Variants of a nanobody against a DUF732 domain-containing protein

Target, a DUF732 domain-containing protein from Mycobacteriaceae: MDKIKMLMTILAGAGVALWTAGVATADDYMFLDEVRQKVGAPISAEHALKLGHVACDAIRDGVNSGLSFGSARAKADEAVGWAQQDMGLSMSMPDGMFLVEAAEHQLC

Starting nanobody: QLQLVESGGGLVQAGGSMRLSCAASGSIRGKLVGWHRQAPGKQRELVAAILLGKTDYDDSVKGRFTISRDNTKNTVYLQMNSLKVEDTAVYYCARTGFSLSTAYYWGQGTQVTVSS

Folding the sequences together gives this model.
Amino acid sequence: MDKIKMLMTILAGAGVALWTAGVATADDYMFLDEVRQKVGAPISAEHALKLGHVACDAIRDGVNSGLSFGSARAKADEAVGWAQQDMGLSMSMPDGMFLVEAAEHQLC
Amino acid sequence: QLQLVESGGGLVQAGGSMRLSCAASGSIRGKLVGWHRQAPGKQRELVAAILLGKTDYDDSVKGRFTISRDNTKNTVYLQMNSLKVEDTAVYYCARTGFSLSTAYYWGQGTQVTVSS
Repeated sequence: MDKIKMLMTILAGAGVALWTAGVATADDYMFLDEVRQKVGAPISAEHALKLGHVACDAIRDGVNSGLSFGSARAKADEAVGWAQQDMGLSMSMPDGMFLVEAAEHQLC
Repeated sequence: QLQLVESGGGLVQAGGSMRLSCAASGSIRGKLVGWHRQAPGKQRELVAAILLGKTDYDDSVKGRFTISRDNTKNTVYLQMNSLKVEDTAVYYCARTGFSLSTAYYWGQGTQVTVSS
């Protein structure tokens, strides 16, 4: 009985599958989980992460330019609204704001 | 997940000073971190928040408390001067929401007791 061949097949399959994907951070997974819970419209992980980073960059730029924390957040809401439109998404304003909130919690 | 651990609390006489420390398990650069407090029978309230060198303070502590950050130690500090009995509370370090009224990832808290 070829027990060695069975073990090698199982190990090779498992190892290859685990090695082919880029490694998302724990913050990325927490962000995506919160987006899935709060954002009503379906959105891919790739698009959600791009929008999340748009939000964080807008917040940093706002704070660095002297905006209050609240005004910096408003700039992030606006930036995500424009970015999702440029990506061809159909996110409502509330969904965009929920995504920015998730980014605030997990990414920024 | 970023973890936050408070230390430095204790008993102090009114008019005295105390510094609280908040050690983070990872980088806090670029993250809005704040000190919140909860007095007995009251809701938690923001004390101070910091992001990228910008700070914000509750009016009740302006001029007496200073929040600061040491990115090389991943630590946020709250320097409390001219302490009052009304400052008696459990102080929490937390990731703070941009509305400043909400917070995430609370630490365990450190008790500050100001005696007259």

All structures and effects on binding described here are computed predictions, and none has been measured.

1. K54F replaces a CDR2 lysine that lies against target V63, S68 and F69. The variant scores far below its parent, the starting nanobody, and is not kept. It cannot be placed reliably on the target, so its contacts are unknown. A rigid ring may fit poorly where a flexible lysine can follow the surface.

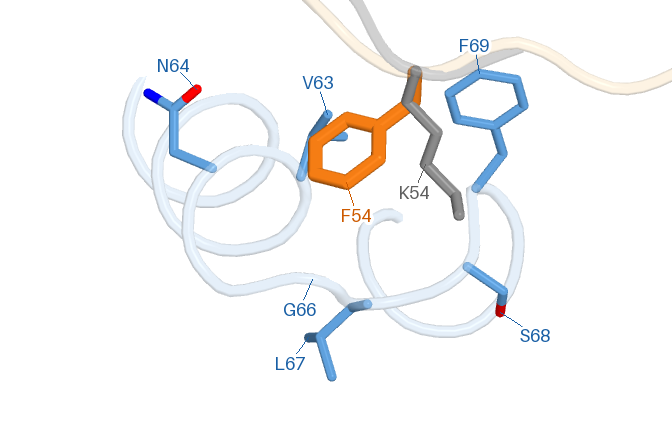
K54F laid onto the parent's pose near target V63, S68 and F69, with the old side chain gray, the new one orange and target residues blue. Each close-up shows one of several predicted models, with close polar atoms joined by dashes; the text goes by what most predictions agree on, which may be fewer bonds.

2. G30L+F98Y changes a CDR1 glycine that grazes target C108 and a CDR3 phenylalanine that contacts target I59, F69, R73 and E104. The variant ranks far higher and becomes the parent. L30 reaches target C56, R60 and C108 and forms a backbone-to-backbone hydrogen bond with C108. Y98 loses target F69 but keeps the other contacts, including its backbone hydrogen bond to E104, and binder Q1 gains a hydrogen bond to target H105. Leucine plausibly fills space that glycine leaves empty, although the two mutations are not tested separately.

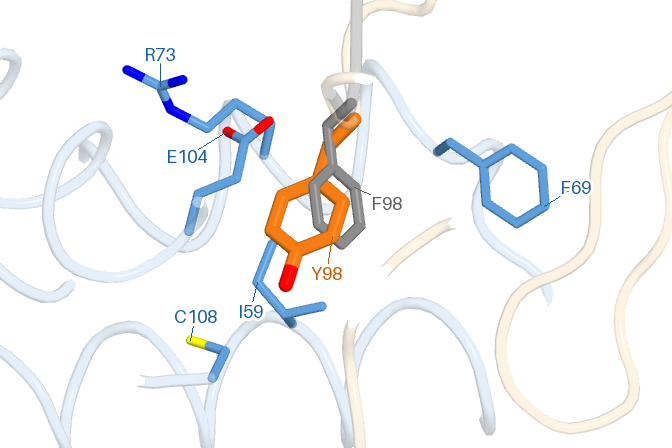
F98Y with target I59, F69, R73 and E104.

3. R29L alters a CDR1 arginine that forms a salt bridge with target D27 and a hydrogen bond to the backbone of target L107. It scores below the parent, which is retained. L29 finds no lasting contact, and neighboring L30 loses target C56, R60 and its hydrogen bond to C108. The charge pairing probably helps hold this loop in place.

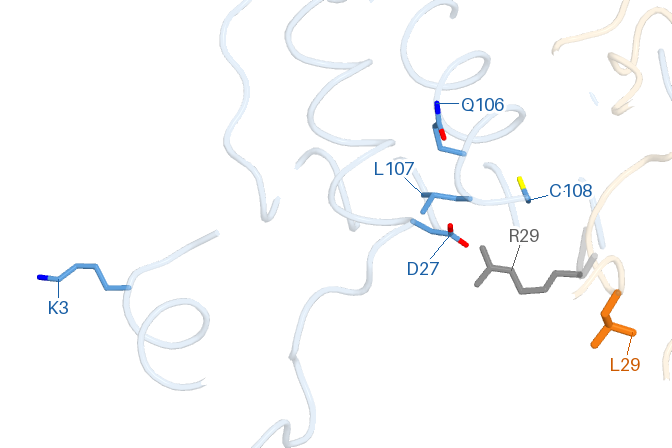
R29L with target D27, L107 and C108.

4. L30G+Y105N removes the CDR1 side chain resting on target C56, R60 and C108 and replaces a CDR3 tyrosine that skims target H105. The pair ranks far lower and is dropped. G30 has no stable contact, N105 remains marginal, and binder L52 loses target R60 and V63, although binder R95 and Y98 gain contacts. Loss of the leucine is the likelier cause, but Y105N may contribute.

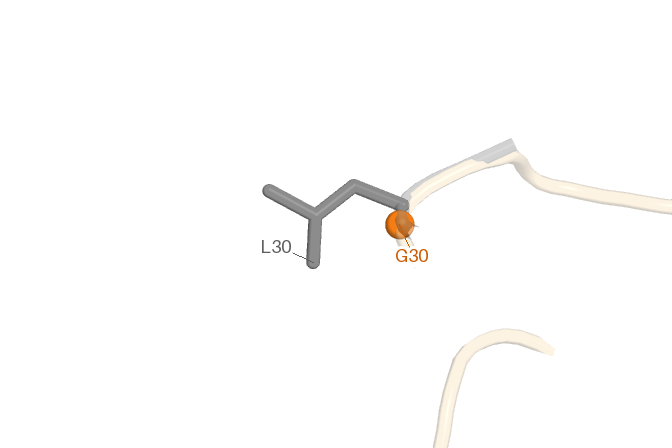
L30G, with the parent laid onto the variant's pose and no target residue near enough to draw.

5. Y104H exchanges a CDR3 tyrosine that hydrogen-bonds to target E104 and lies against both E104 and H105. The parent scores far above this variant and stays. Binder H104 touches only target H105, and binder L30 loses target C56 and its hydrogen bond to C108. Histidine is probably too short to stand in for the tyrosine ring and hydroxyl.

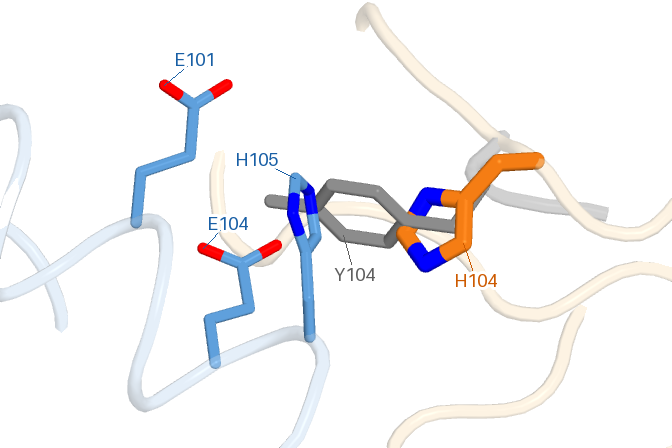
Y104H with target E101, E104 and H105.

6. G97S adds a small side chain at a CDR3 position in glancing contact with target E104. The variant ranks higher and is the new parent. S97 makes the same marginal contact, so the contacts do not explain the gain. Serine might restrict the flexibility of the loop next to binder Y98.

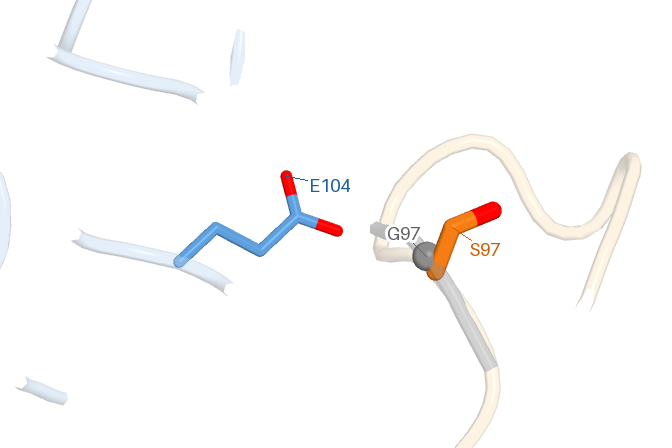
G97S with target E104.

7. Y98R replaces the CDR3 ring that sits against target I59, F69, R73 and E104. Scoring far below the parent, the variant is set aside. No dependable binding pose emerges. Arginine removes the aromatic surface and would bring a positive charge close to target R73, either of which could be unfavorable.

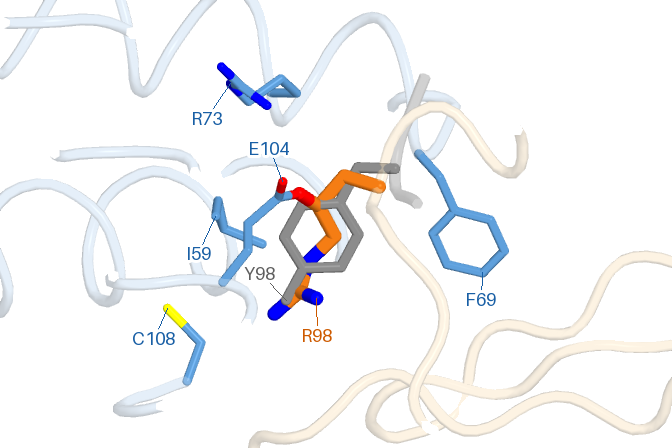
Y98R with target I59, F69, R73 and E104.

8. Y104V puts a short, branched side chain in place of the tyrosine that spans target E104 and H105. It ranks far lower and is not carried forward. V104 keeps target H105 but loses both packing and hydrogen bonding with E104, while binder R95 gains contacts with H105. Hydrophobic character alone appears insufficient here.

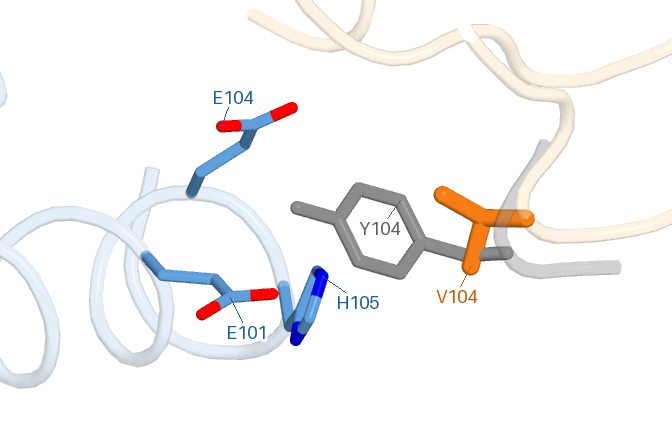
Y104V with target E101, E104 and H105.

9. Y104Q substitutes a flexible amide for the same tyrosine beside target E104 and H105. The variant scores below the parent, though by less than the valine variant, and is dropped. Q104 contacts only target H105, and binder L100 loses target F69. Glutamine can form hydrogen bonds, but it seems to lack the reach or shape needed to engage target E104.

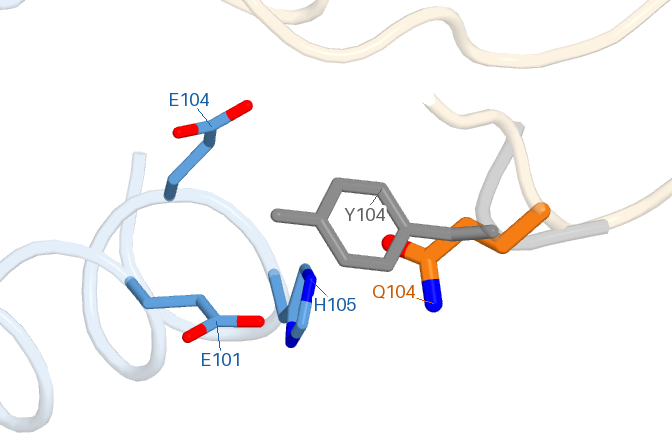
Y104Q with target E101, E104 and H105.

10. R95N shortens an arginine at the base of CDR3 that hydrogen-bonds to the backbone of target E104. This variant ranks far lower, leaving the parent unchanged. N95 only brushes target H105. Binder K31 gains a hydrogen bond to the H105 backbone, but R29 loses its salt bridge to target D27 and L30 its hydrogen bond to target C108. These shifts in CDR1 suggest that a small polar residue at position 95 supports the loops poorly.

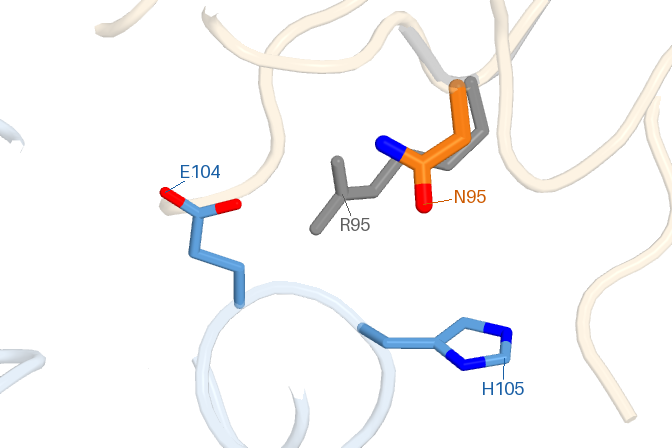
R95N with target E104 and H105.

11. Y98G deletes the side chain that meets target I59, F69, R73 and E104. The result scores far below the parent and is discarded. Its position on the target is uncertain. Glycine presumably leaves a gap in the interface and loosens CDR3.

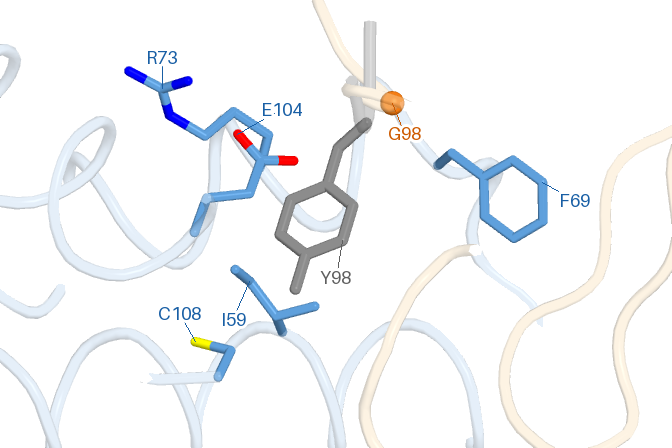
Y98G with target I59, F69, R73 and E104.

12. L30I swaps the CDR1 leucine on target C56, R60 and C108 for its isomer. The variant ranks far lower, so leucine stays. I30 touches only target C108, without the backbone hydrogen bond, and binder L51 loses target V63. Because size and hydrophobicity hardly change, branching next to the backbone is the likely problem.

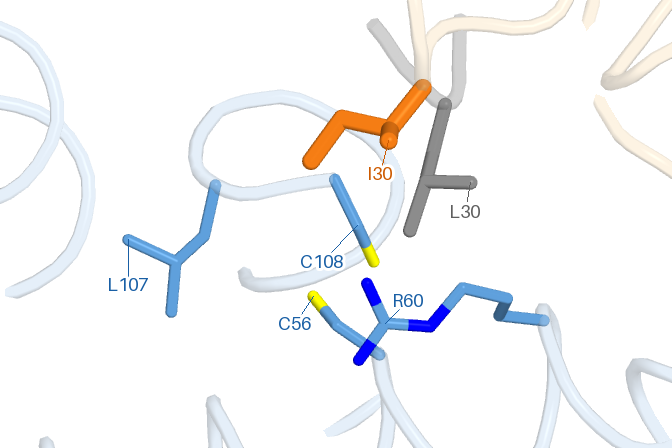
L30I with target C56, R60 and C108.

13. L30F+K54W introduces aromatic rings at the leucine contacting target C56, R60 and C108 and at the lysine lying along target V63, L67, S68 and F69. The combination scores far below the parent and is not retained. The complex cannot be modelled with confidence. Either ring could crowd its site, and their effects cannot be separated.

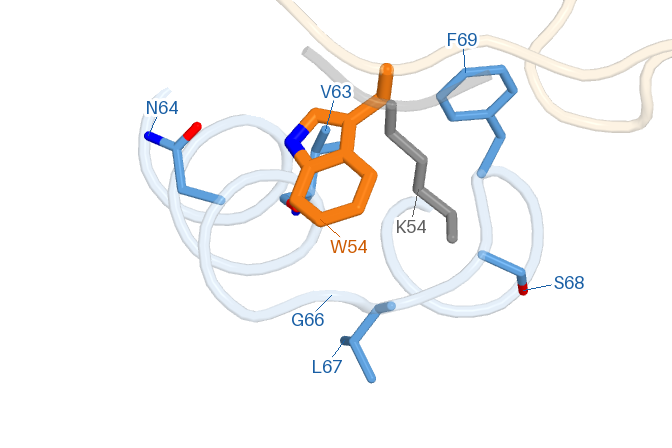
K54W with target V63, L67, S68 and F69.

14. Y98H places a smaller, more polar ring where tyrosine contacts target I59, F69, R73 and E104. It ranks far lower, and the parent stands. H98 contacts and hydrogen-bonds to target R73 and E104 but gives up I59 and F69. CDR1 also loses its salt bridge to target D27 and its hydrogen bond to C108. Added polar bonds apparently do not make up for the lost hydrophobic packing.

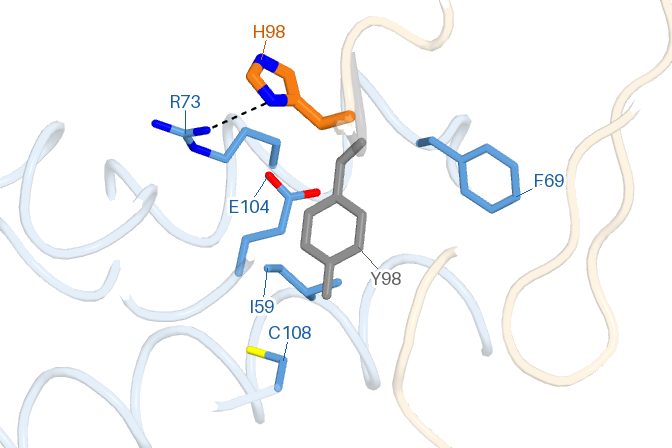
Y98H with target I59, F69, R73 and E104.

15. L52N changes a CDR2 leucine that rests on target R60 and V63. The variant scores far below the parent and is dropped. N52 merely grazes target N64, while binder R29 loses its salt bridge and L30 loses target C56 and R60. An amide is probably a poor partner for valine and the aliphatic part of arginine.

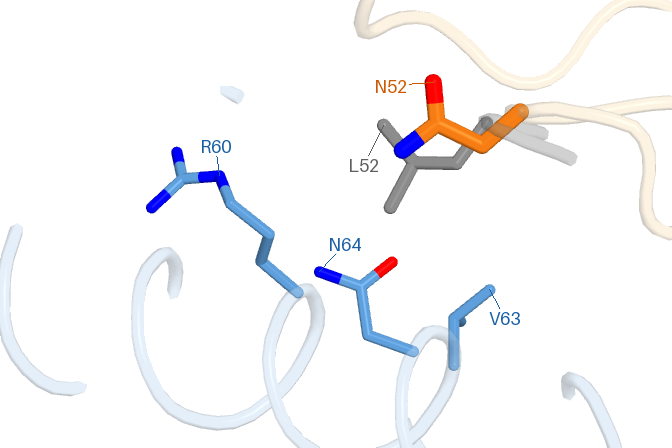
L52N with target R60, V63 and N64.

16. L52F enlarges the same leucine next to target R60 and V63. This variant ranks lower, though less severely than L52N, and is not kept. F52 preserves both contacts and adds target N64, but binder R29 loses its salt bridge and L30 loses target C56 and the hydrogen bond to C108. A nonpolar residue seems to suit the site, while extra bulk may displace CDR1.

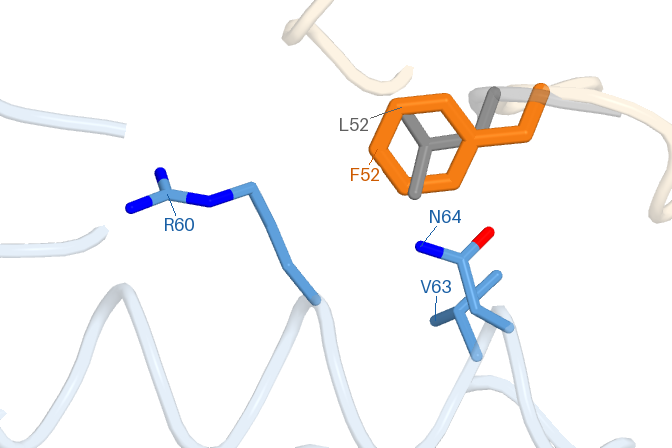
L52F with target R60, V63 and N64.

17. K54I+L100I alters the CDR2 lysine along target V63, L67, S68 and F69 and a CDR3 leucine that also touches F69. The parent scores far above the pair and is retained. The variant yields no reliable pose. Branching close to the backbone may disturb packing around target F69, but neither mutation can be blamed individually.

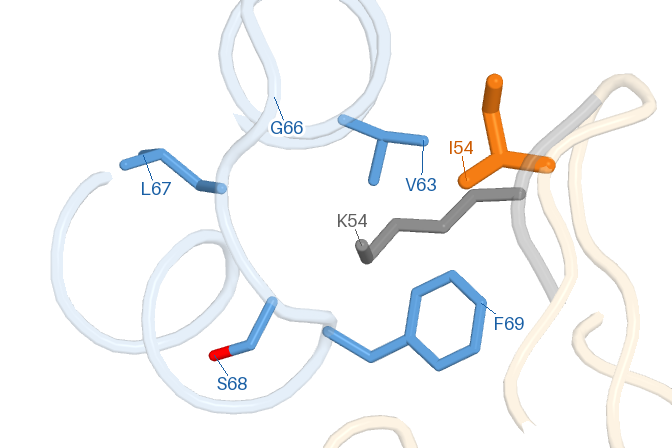
K54I with target V63, L67, S68 and F69.

18. R95F replaces the CDR3 arginine that hydrogen-bonds to the backbone of target E104. The variant ranks higher and is kept. F95 has no persistent contact with the target, so direct contacts do not account for the gain. Taken with R95N, this suggests that bulk at position 95 matters more than the hydrogen bond, perhaps because it supports the loops from within the nanobody.

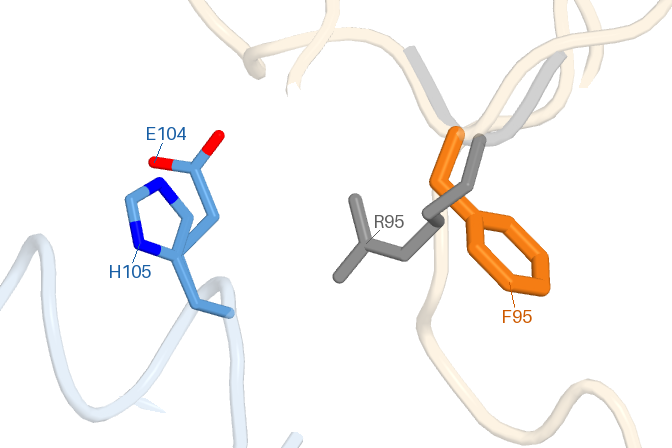
R95F with target E104 and H105.

The best design carries G30L+R95F+G97S+F98Y, ranks far higher than the starting nanobody and has a confidently predicted interface.

Final nanobody: QLQLVESGGGLVQAGGSMRLSCAASGSIRLKLVGWHRQAPGKQRELVAAILLGKTDYDDSVKGRFTISRDNTKNTVYLQMNSLKVEDTAVYYCAFTSYSLSTAYYWGQGTQVTVSS

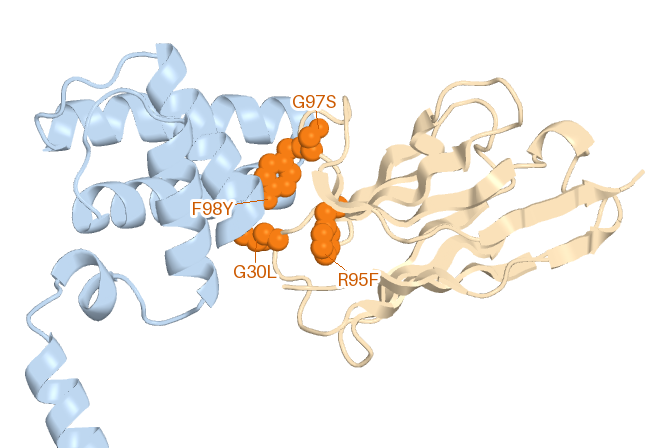
The final complex, with the target pale blue, the binder pale orange and the side chains that differ from the start as orange spheres.

The predictions favor a binder that engages this target with all three CDRs. In CDR1, they favor an arginine at 29 to pair with target D27 and a leucine at 30 to fit against target C56, R60 and C108 while its backbone bonds to C108. In CDR2, a medium-sized hydrophobic residue at 52 suits target R60 and V63, and a flexible lysine at 54 follows V63, S68 and F69. Binder L32, L51 and L100 also surround target F69, although none is varied alone. In CDR3, tyrosine at 98 joins target I59 to the charged R73 and E104, and tyrosine at 104 spans target E104 and H105. Phenylalanine at 95 and serine at 97 are favored despite little or no direct contact.

Predicted binding suffers when either of these tyrosines gives way to a smaller residue, when position 98 becomes arginine, when position 29 loses its charge, and when asparagine occupies 52 or 95. Isoleucine at 30 and phenylalanine at 52 or 54 are also disfavored, which suggests that hydrophobic side chains help here only when their shape matches the site.